Scientist: The nanobody covers a patch of short helical stretches, loops and a little strand on its target, mitochondrial aspartate aminotransferase.

The target sequence is MADRIISMRQSLVQLLAKEGSQRDWSHIVNQIGMFCFSGLTPEQVDRLTQDYSIYLTRDGRISIAGLSSSNVHHLAHAMHQVTK

The starting nanobody is QVQLVESGGGSAQPGGSLRLSCAVSGSTDLIQQLGWFRQAPGKQRELVARILVASGKLNYADSVKGRFTISRDNGWNTVYLQSNSLKPEDSAVYYCNVEMPKAGGIDKAEYWGQGTQVTVSS

Modelled complex:
């Protein structure tokens, strides 16, 4: 679990860079545990939900435990789109 | 997960008012959106009003703007729809709806109440 969580955090940051994001996402890899503080504004969180069907926790954290190869690319794409 | 129970439906005259309530029980901490939909016979279910929890923004269908007001209590245990200036076109079954992340995921989990009938006489 812990190694998978670390790998998913690293993958998300790499995919955000691949999407073309120039924003500092280092907090994603510097956090530990099953959740990630996204750093998104409330309006950006709402856009994830409304436009991309991505549901964070109520306080705007991403469930890293819920990430996999099947959804991490979609998440990275959406996060870039709402922050560009 | 959550359970939703609507109340407050009934009959009204044109121009009248009804206050619908939705009791929300269970894991309300995870709610991302909550609101009201309605469905008249032979029509598709349509959004009436919604609260976007992260921003607090309210969305209303054009057909109810200025007449209906969505609200909630501080604990998110009750959602209200104050329905003023009712018209016969507002007659429908009204459903409470909640969206939240699936357990252990980022995908949608969606919950519906059983509905409450609103009938506005012509």
């Amino acid at each position: 679990m812990a190694d998978r969580i670390i790998s998913m955090r690293q993958s998300l940051v790499q995919l955000l860079a691949k999407e073309g994001s120039q924003r500092d996402w280092s907090h994603i890899v510097n956090q530990i545990g099953m959740f990630c503080f996204s750093g998104l504004t409330p309006e950006q969180v709402d856009r994830l939900t409304q436009d991309y069907s991505i549901y964070l926790t109520r306080d705007g954290r991403i469930s890293i435990a819920g990430l996999s190869s099947s959804n991490v690319h979609h998440l990275a794409h959406a996060m870039h789109q709402v922050t560009k | 997960q959550v359970q939703l129970v609507e109340s407050g439906g009934g009959s009204a005259q044109p121009g009248g008012s009804l206050r619908l309530s939705c009791a929300v029980s269970g894991s309300t901490d995870l709610i991302q959106q909550l609101g009201w939909f309605r469905q008249a016979p032979g029509k598709q279910r349509e959004l009436v009003a919604r609260i976007l929890v992260a921003s607090g923004k309210l969305n209303y269908a054009d057909s109810v703007k200025g007449r209906f007001t969505i609200s909630r209590d501080n604990g998110w245990n009750t959602v209200y729809l104050q329905s003023n200036s009712l018209k016969p076109e507002d007659s429908a079954v009204y459903y409470c709806n909640v969206e939240m992340p699936k357990a252990g995921g980022i995908d949608k989990a969606e919950y519906w109440g059983q509905g409450t009938q609103v009938t506005v006489s012509s």

Colleague: All the structures and binding effects we discuss are computed, not measured. Numbering runs sequentially along each chain, with no antibody scheme, and every substitution is in the nanobody.

Scientist: What happens with aspartate 29 to asparagine and glutamine 32 to asparagine, in CDR1?

Colleague: This mutant ranks better and becomes the reference, the design we build on and compare against. The shorter Asn32 keeps its contacts with target Tyr55 and Leu56, trading a hydrogen bond to target Thr57's backbone for one to target Thr49. Position 29 still only grazes target Arg58, and Ser55 loses its backbone bond to target Asp46. Neither substitution can be credited alone.

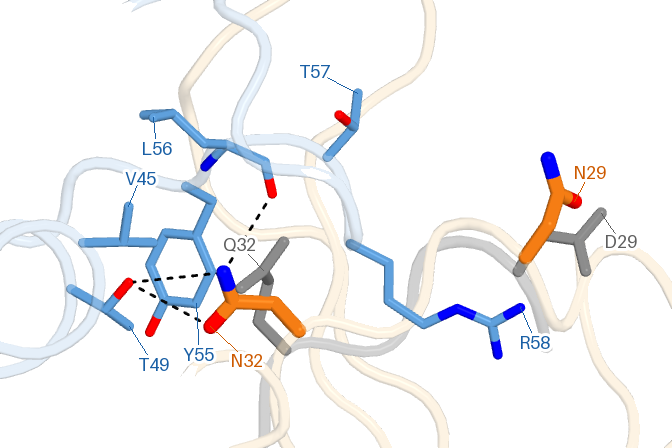
Glutamine 32 to asparagine and aspartate 29 to asparagine, old side chains gray and new orange, with target Thr49, Tyr55 and Arg58 in blue. Dashes in these pictures mark polar contacts in a single prediction; the text goes by what most predictions agree on, which may be fewer bonds.

Scientist: And glycine 104 to tyrosine, glycine 105 to glutamate and isoleucine 106 to serine, in CDR3?

Colleague: That ranks far worse, with no reliable binding arrangement. In the reference, these backbones hydrogen-bond to target Gly66, Ser63 and Tyr55 respectively, and Ile106 nestles against target Ile54, Leu67, Asn71 and Leu75. Enlarging the glycines may disturb the loop, while serine probably suits that largely hydrophobic patch poorly.

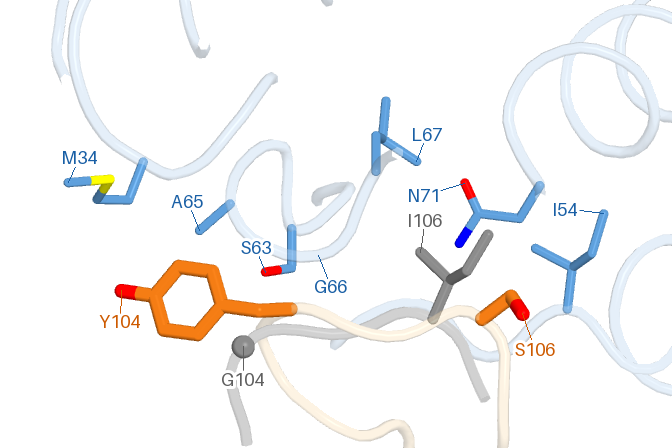
Isoleucine 106 to serine and glycine 104 to tyrosine, overlaid on the reference pose near target Ile54, Gly66 and Leu67.

Scientist: What about leucine 52 to valine in CDR2, with proline 101 to methionine and isoleucine 106 to methionine in CDR3?

Colleague: It is a far poorer predicted binder and cannot be placed with confidence. Leu52 ordinarily rests on target Asp46, and Pro101 on target Tyr55 and Leu56. All three replacements are nonpolar, so shape or loop rigidity may matter.

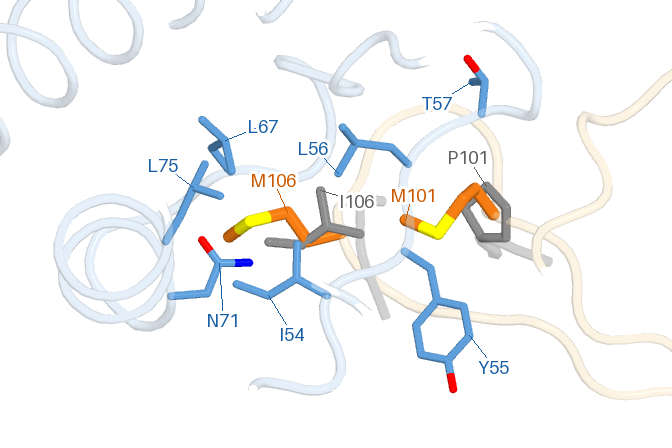
Isoleucine 106 to methionine and proline 101 to methionine, overlaid on the reference pose near target Tyr55 and Leu67.

Scientist: Asparagine 32 to glutamate, serine 55 to proline and aspartate 107 to arginine, one in each CDR?

Colleague: The mutant comes out far behind in the prediction, without a dependable pose. Proline cannot supply Ser55's hydrogen bond to target Asp46, and glutamate cannot donate one to target Leu56's backbone as asparagine can. Either might contribute; Asp107 only brushes target Tyr55 beforehand.

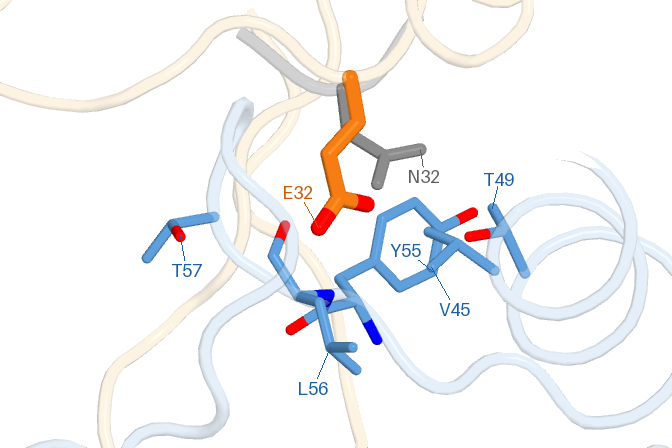
Asparagine 32 to glutamate, overlaid on the reference pose near target Thr49, Tyr55 and Leu56.

Scientist: How about glycine 104 to aspartate with isoleucine 106 to valine?

Colleague: They are expected to reduce affinity greatly, and no convincing complex emerges. The backbone bond to target Gly66 may need glycine's conformational freedom, or valine may be too small for the hydrophobic patch.

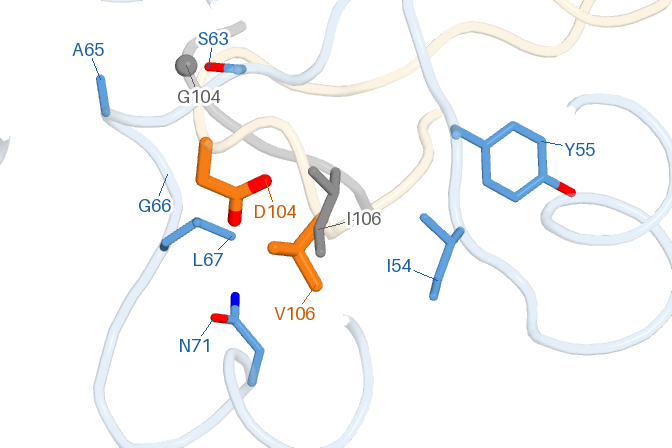
Isoleucine 106 to valine and glycine 104 to aspartate, overlaid on the reference pose near target Ile54, Gly66 and Leu67.

Scientist: Take glutamine 33 to valine in CDR1, with valine 53 to threonine and lysine 57 to arginine in CDR2.

Colleague: Together they are expected to enhance affinity, giving a new reference. Thr53 keeps valine's branched shape against target Arg58 and adds a hydrogen bond. The Ala54 and Ser55 backbones gain bonds to target Asp46, and Ser55 reaches target Glu43. That may outweigh Val33's weaker contact with target Thr49, Asn32's lost bond to it, and Pro101's lost packing on target Leu56. Position 57 has no lasting contact either way.

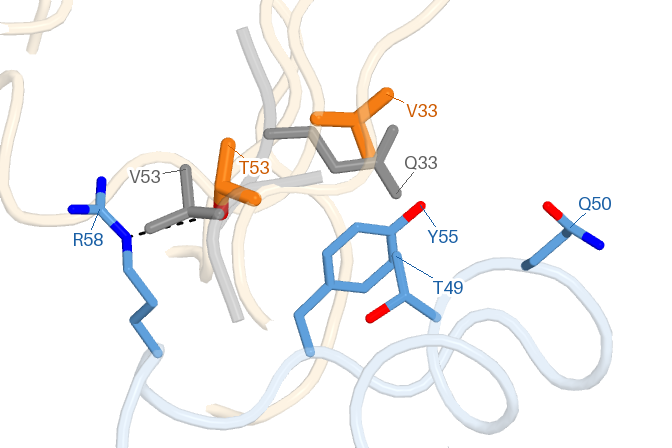
Glutamine 33 to valine and valine 53 to threonine, with target Thr49 and Arg58.

Scientist: What of threonine 28 to isoleucine, in CDR1, with isoleucine 106 to phenylalanine?

Colleague: This mutant ranks far worse. Position 28 loses its backbone bond to target Arg58. Phe106 keeps isoleucine's contacts and adds packing against target Tyr55 and Leu75, so the contacts hardly explain so large a drop.

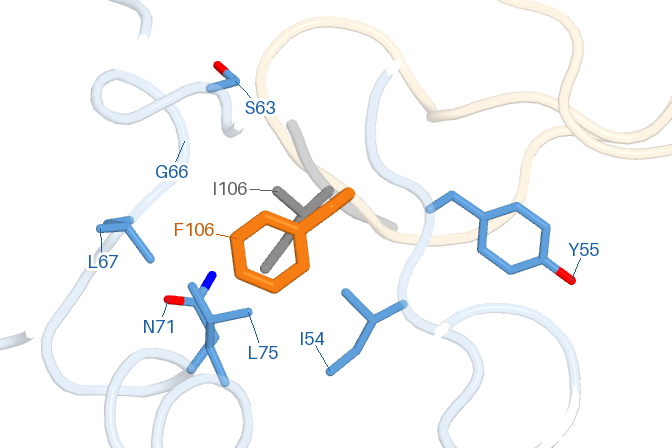
Isoleucine 106 to phenylalanine, with target Ile54, Tyr55, Leu67 and Leu75.

Scientist: And threonine 28 to isoleucine with glycine 105 to alanine?

Colleague: That comes out ahead in the prediction and is now the reference. Ile28 lies against target Arg58 instead of bonding to it, while the Asn29 and Thr53 backbones gain bonds to that arginine. Ala105, like glycine, only skims target Tyr55, Ser63 and Gly66. Since Ile28 is tolerated here, Phe106 is the likelier cause of the previous drop.

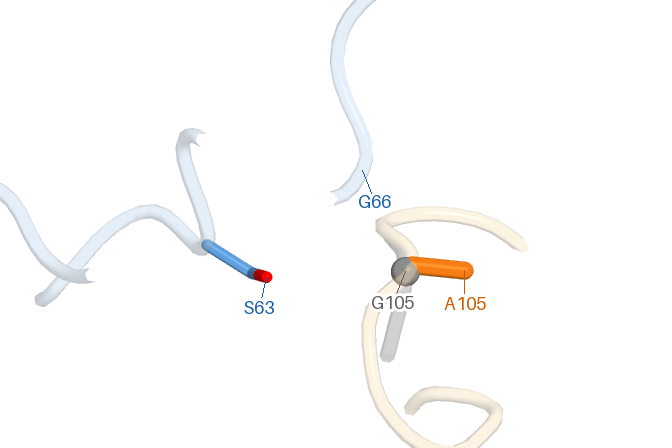
Glycine 105 to alanine, with target Ser63 and Gly66.

Scientist: What do threonine 53 to glutamate and alanine 54 to lysine do?

Colleague: They make a far poorer predicted binder. Lys54 keeps alanine's packing on target Pro42 and Val45 and reaches target Arg58's backbone, but loses the backbone bond to target Asp46. Positions 28, 29 and 53 all release the arginine. The long, charged side chains may shift the loops.

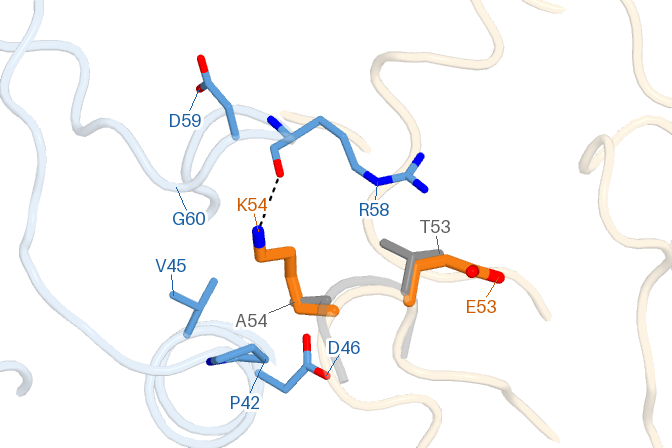
Alanine 54 to lysine and threonine 53 to glutamate, with target Pro42, Asp46 and Arg58.

Scientist: Arginine 50 to asparagine in CDR2, plus methionine 100 to leucine in CDR3?

Colleague: The pair ranks worse. Asn50 seems too short to keep arginine's hydrogen bond to target Gln50, though Asn59 picks one up. Position 100 stays at the fringe of target Tyr55, and the contacts around target Arg58 rearrange.

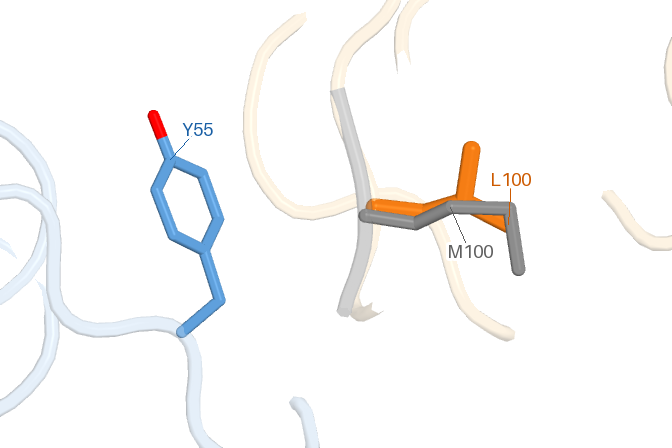
Methionine 100 to leucine, with target Tyr55.

Scientist: Consider asparagine 32 to glutamine, asparagine 59 to aspartate in CDR2, and lysine 108 to glycine in CDR3.

Colleague: In the prediction, that falls far behind. Gln32 bonds to target Thr49 instead of target Leu56's backbone, and Asp59 loses a faint contact with target Gln50. Glycine removes the lysine chain lying against target Tyr55. Positions 28, 29 and 53 also lose their hold on target Arg58.

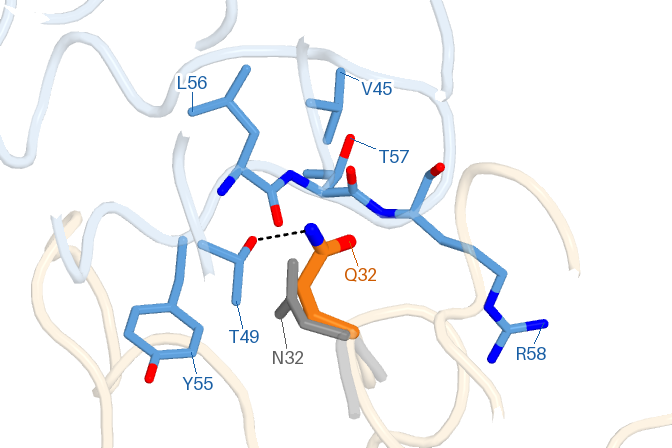
Asparagine 32 to glutamine, with target Thr49, Tyr55 and Leu56.

Scientist: How do asparagine 29 to aspartate, asparagine 32 to alanine and alanine 105 to serine fare?

Colleague: They are expected to reduce affinity. Asp29 forms a salt bridge with target Arg58, but Ile28's packing and the backbone bonds from positions 29 and 53 disappear. Ala32 still meets target Tyr55 but has no amide side chain to bond with target Leu56. Position 105's contacts stay light.

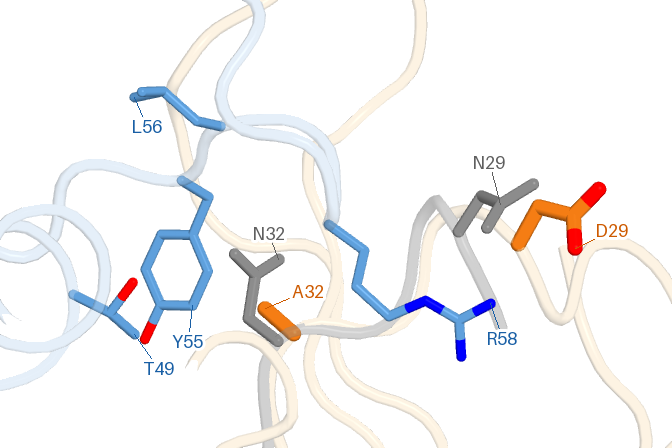
Asparagine 32 to alanine and asparagine 29 to aspartate, with target Tyr55, Leu56 and Arg58.

Scientist: And isoleucine 28 to threonine with valine 33 to alanine?

Colleague: That mutant is a poorer predicted binder. Thr28 exchanges packing on target Arg58 for a backbone bond, while Asn29 and Thr53 lose theirs. Ala33 no longer reaches target Thr49. The larger nonpolar side chains may help seat CDR1.

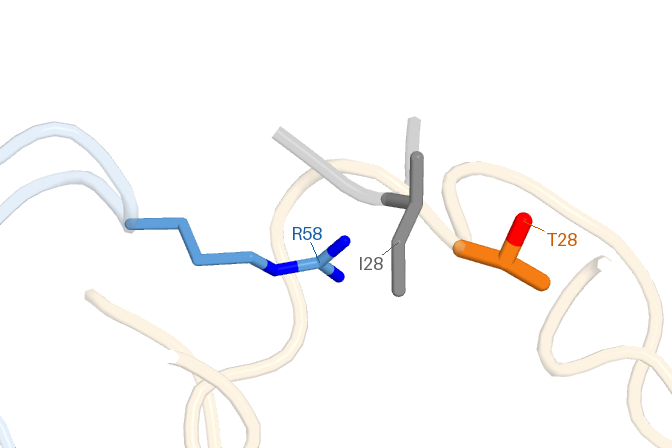
Isoleucine 28 to threonine, with target Arg58.

Scientist: What about isoleucine 31 to leucine, in CDR1, with threonine 53 to glutamate?

Colleague: It ranks worse. Target Arg58 gains a salt bridge from Glu53 and a bond from Leu31's backbone, but loses Ile28's packing, and its backbone pairing with Asn29 gives way to a different bond. Matching the arginine's charge apparently does not compensate.

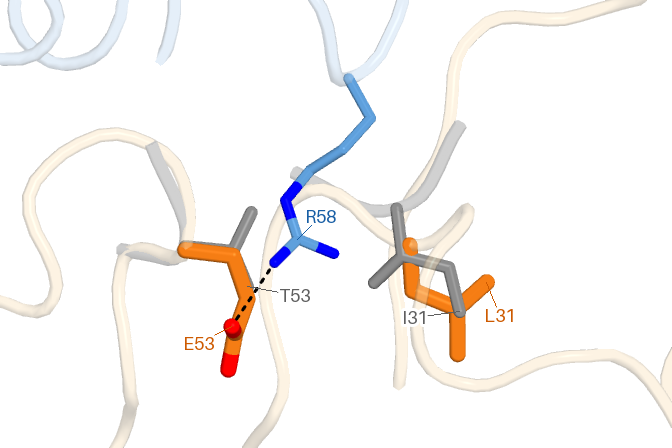
Threonine 53 to glutamate and isoleucine 31 to leucine, with target Arg58.

Scientist: In CDR3, glutamate 99 to tyrosine, alanine 105 to arginine and lysine 108 to phenylalanine?

Colleague: Predicted affinity falls sharply, and the mutant's placement is uncertain. In the reference, Glu99 and Lys108 both lie against target Tyr55, with Glu99 also hydrogen-bonding to it. Three bulky replacements may crowd that area.

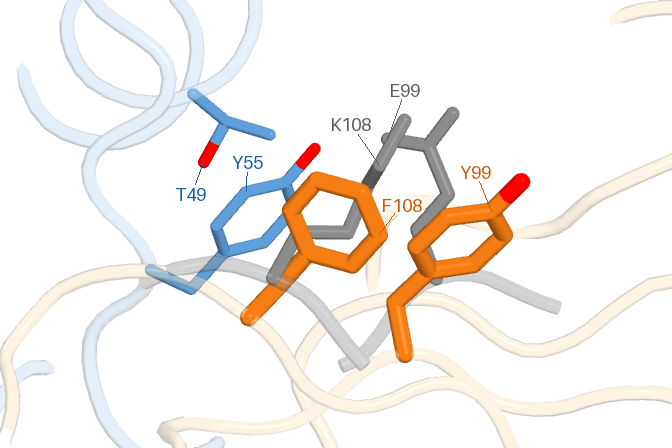
Glutamate 99 to tyrosine and lysine 108 to phenylalanine, overlaid on the reference pose near target Thr49 and Tyr55.

Scientist: And leucine 52 to serine with arginine 57 to lysine?

Colleague: This one ranks far worse. Ser52 hydrogen-bonds to target Asp46 but gives up leucine's packing on target Asp46 and Gln50, which Lys57 merely grazes. Ala54 and Ser55 lose their backbone bonds to that aspartate, suggesting that leucine helps position CDR2.

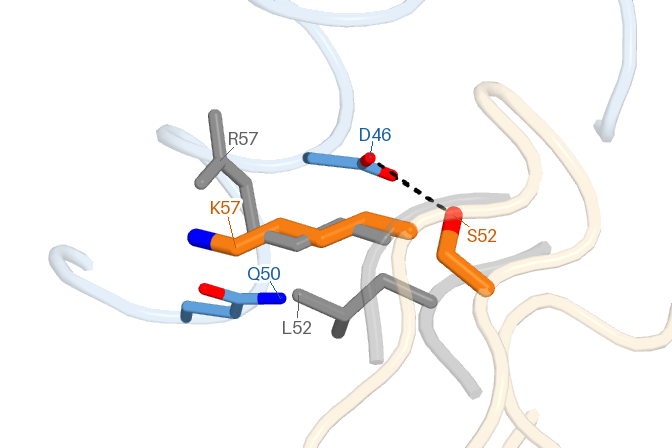
Leucine 52 to serine and arginine 57 to lysine, with target Asp46 and Gln50.

Scientist: Which design is best overall?

Colleague: The reference carrying Ile28, Asn29, Asn32, Val33, Thr53, Arg57 and Ala105. It ranks far better than the start, with a confidently predicted interface.

Its sequence is QVQLVESGGGSAQPGGSLRLSCAVSGSINLINVLGWFRQAPGKQRELVARILTASGRLNYADSVKGRFTISRDNGWNTVYLQSNSLKPEDSAVYYCNVEMPKAGAIDKAEYWGQGTQVTVSS

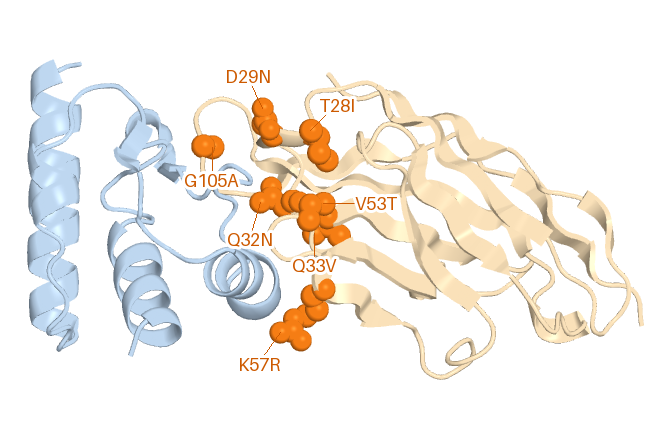
The final complex, target pale blue and nanobody pale orange, with side chains that differ from the start as orange spheres.

Scientist: So what does this target want from a binder?

Colleague: The substitutions come in groups, so individual preferences are inferences. The predictions favor surrounding target Tyr55 with Asn32's short amide, Glu99, Pro101 and Lys108. They favor isoleucine at 106 against target Ile54 and Leu67, and glycine at 104 beside target Gly66. Along the helix bearing target Asp46, they favor a hydrophobic Leu52 with small Ala54 and Ser55. At target Arg58, they favor Ile28's nonpolar packing with backbone bonds from neutral Asn29 and Thr53. They disfavor combinations that replace Ile106, enlarge Gly104 or Ala54, shrink Leu52, or put acidic side chains at 29 or 53.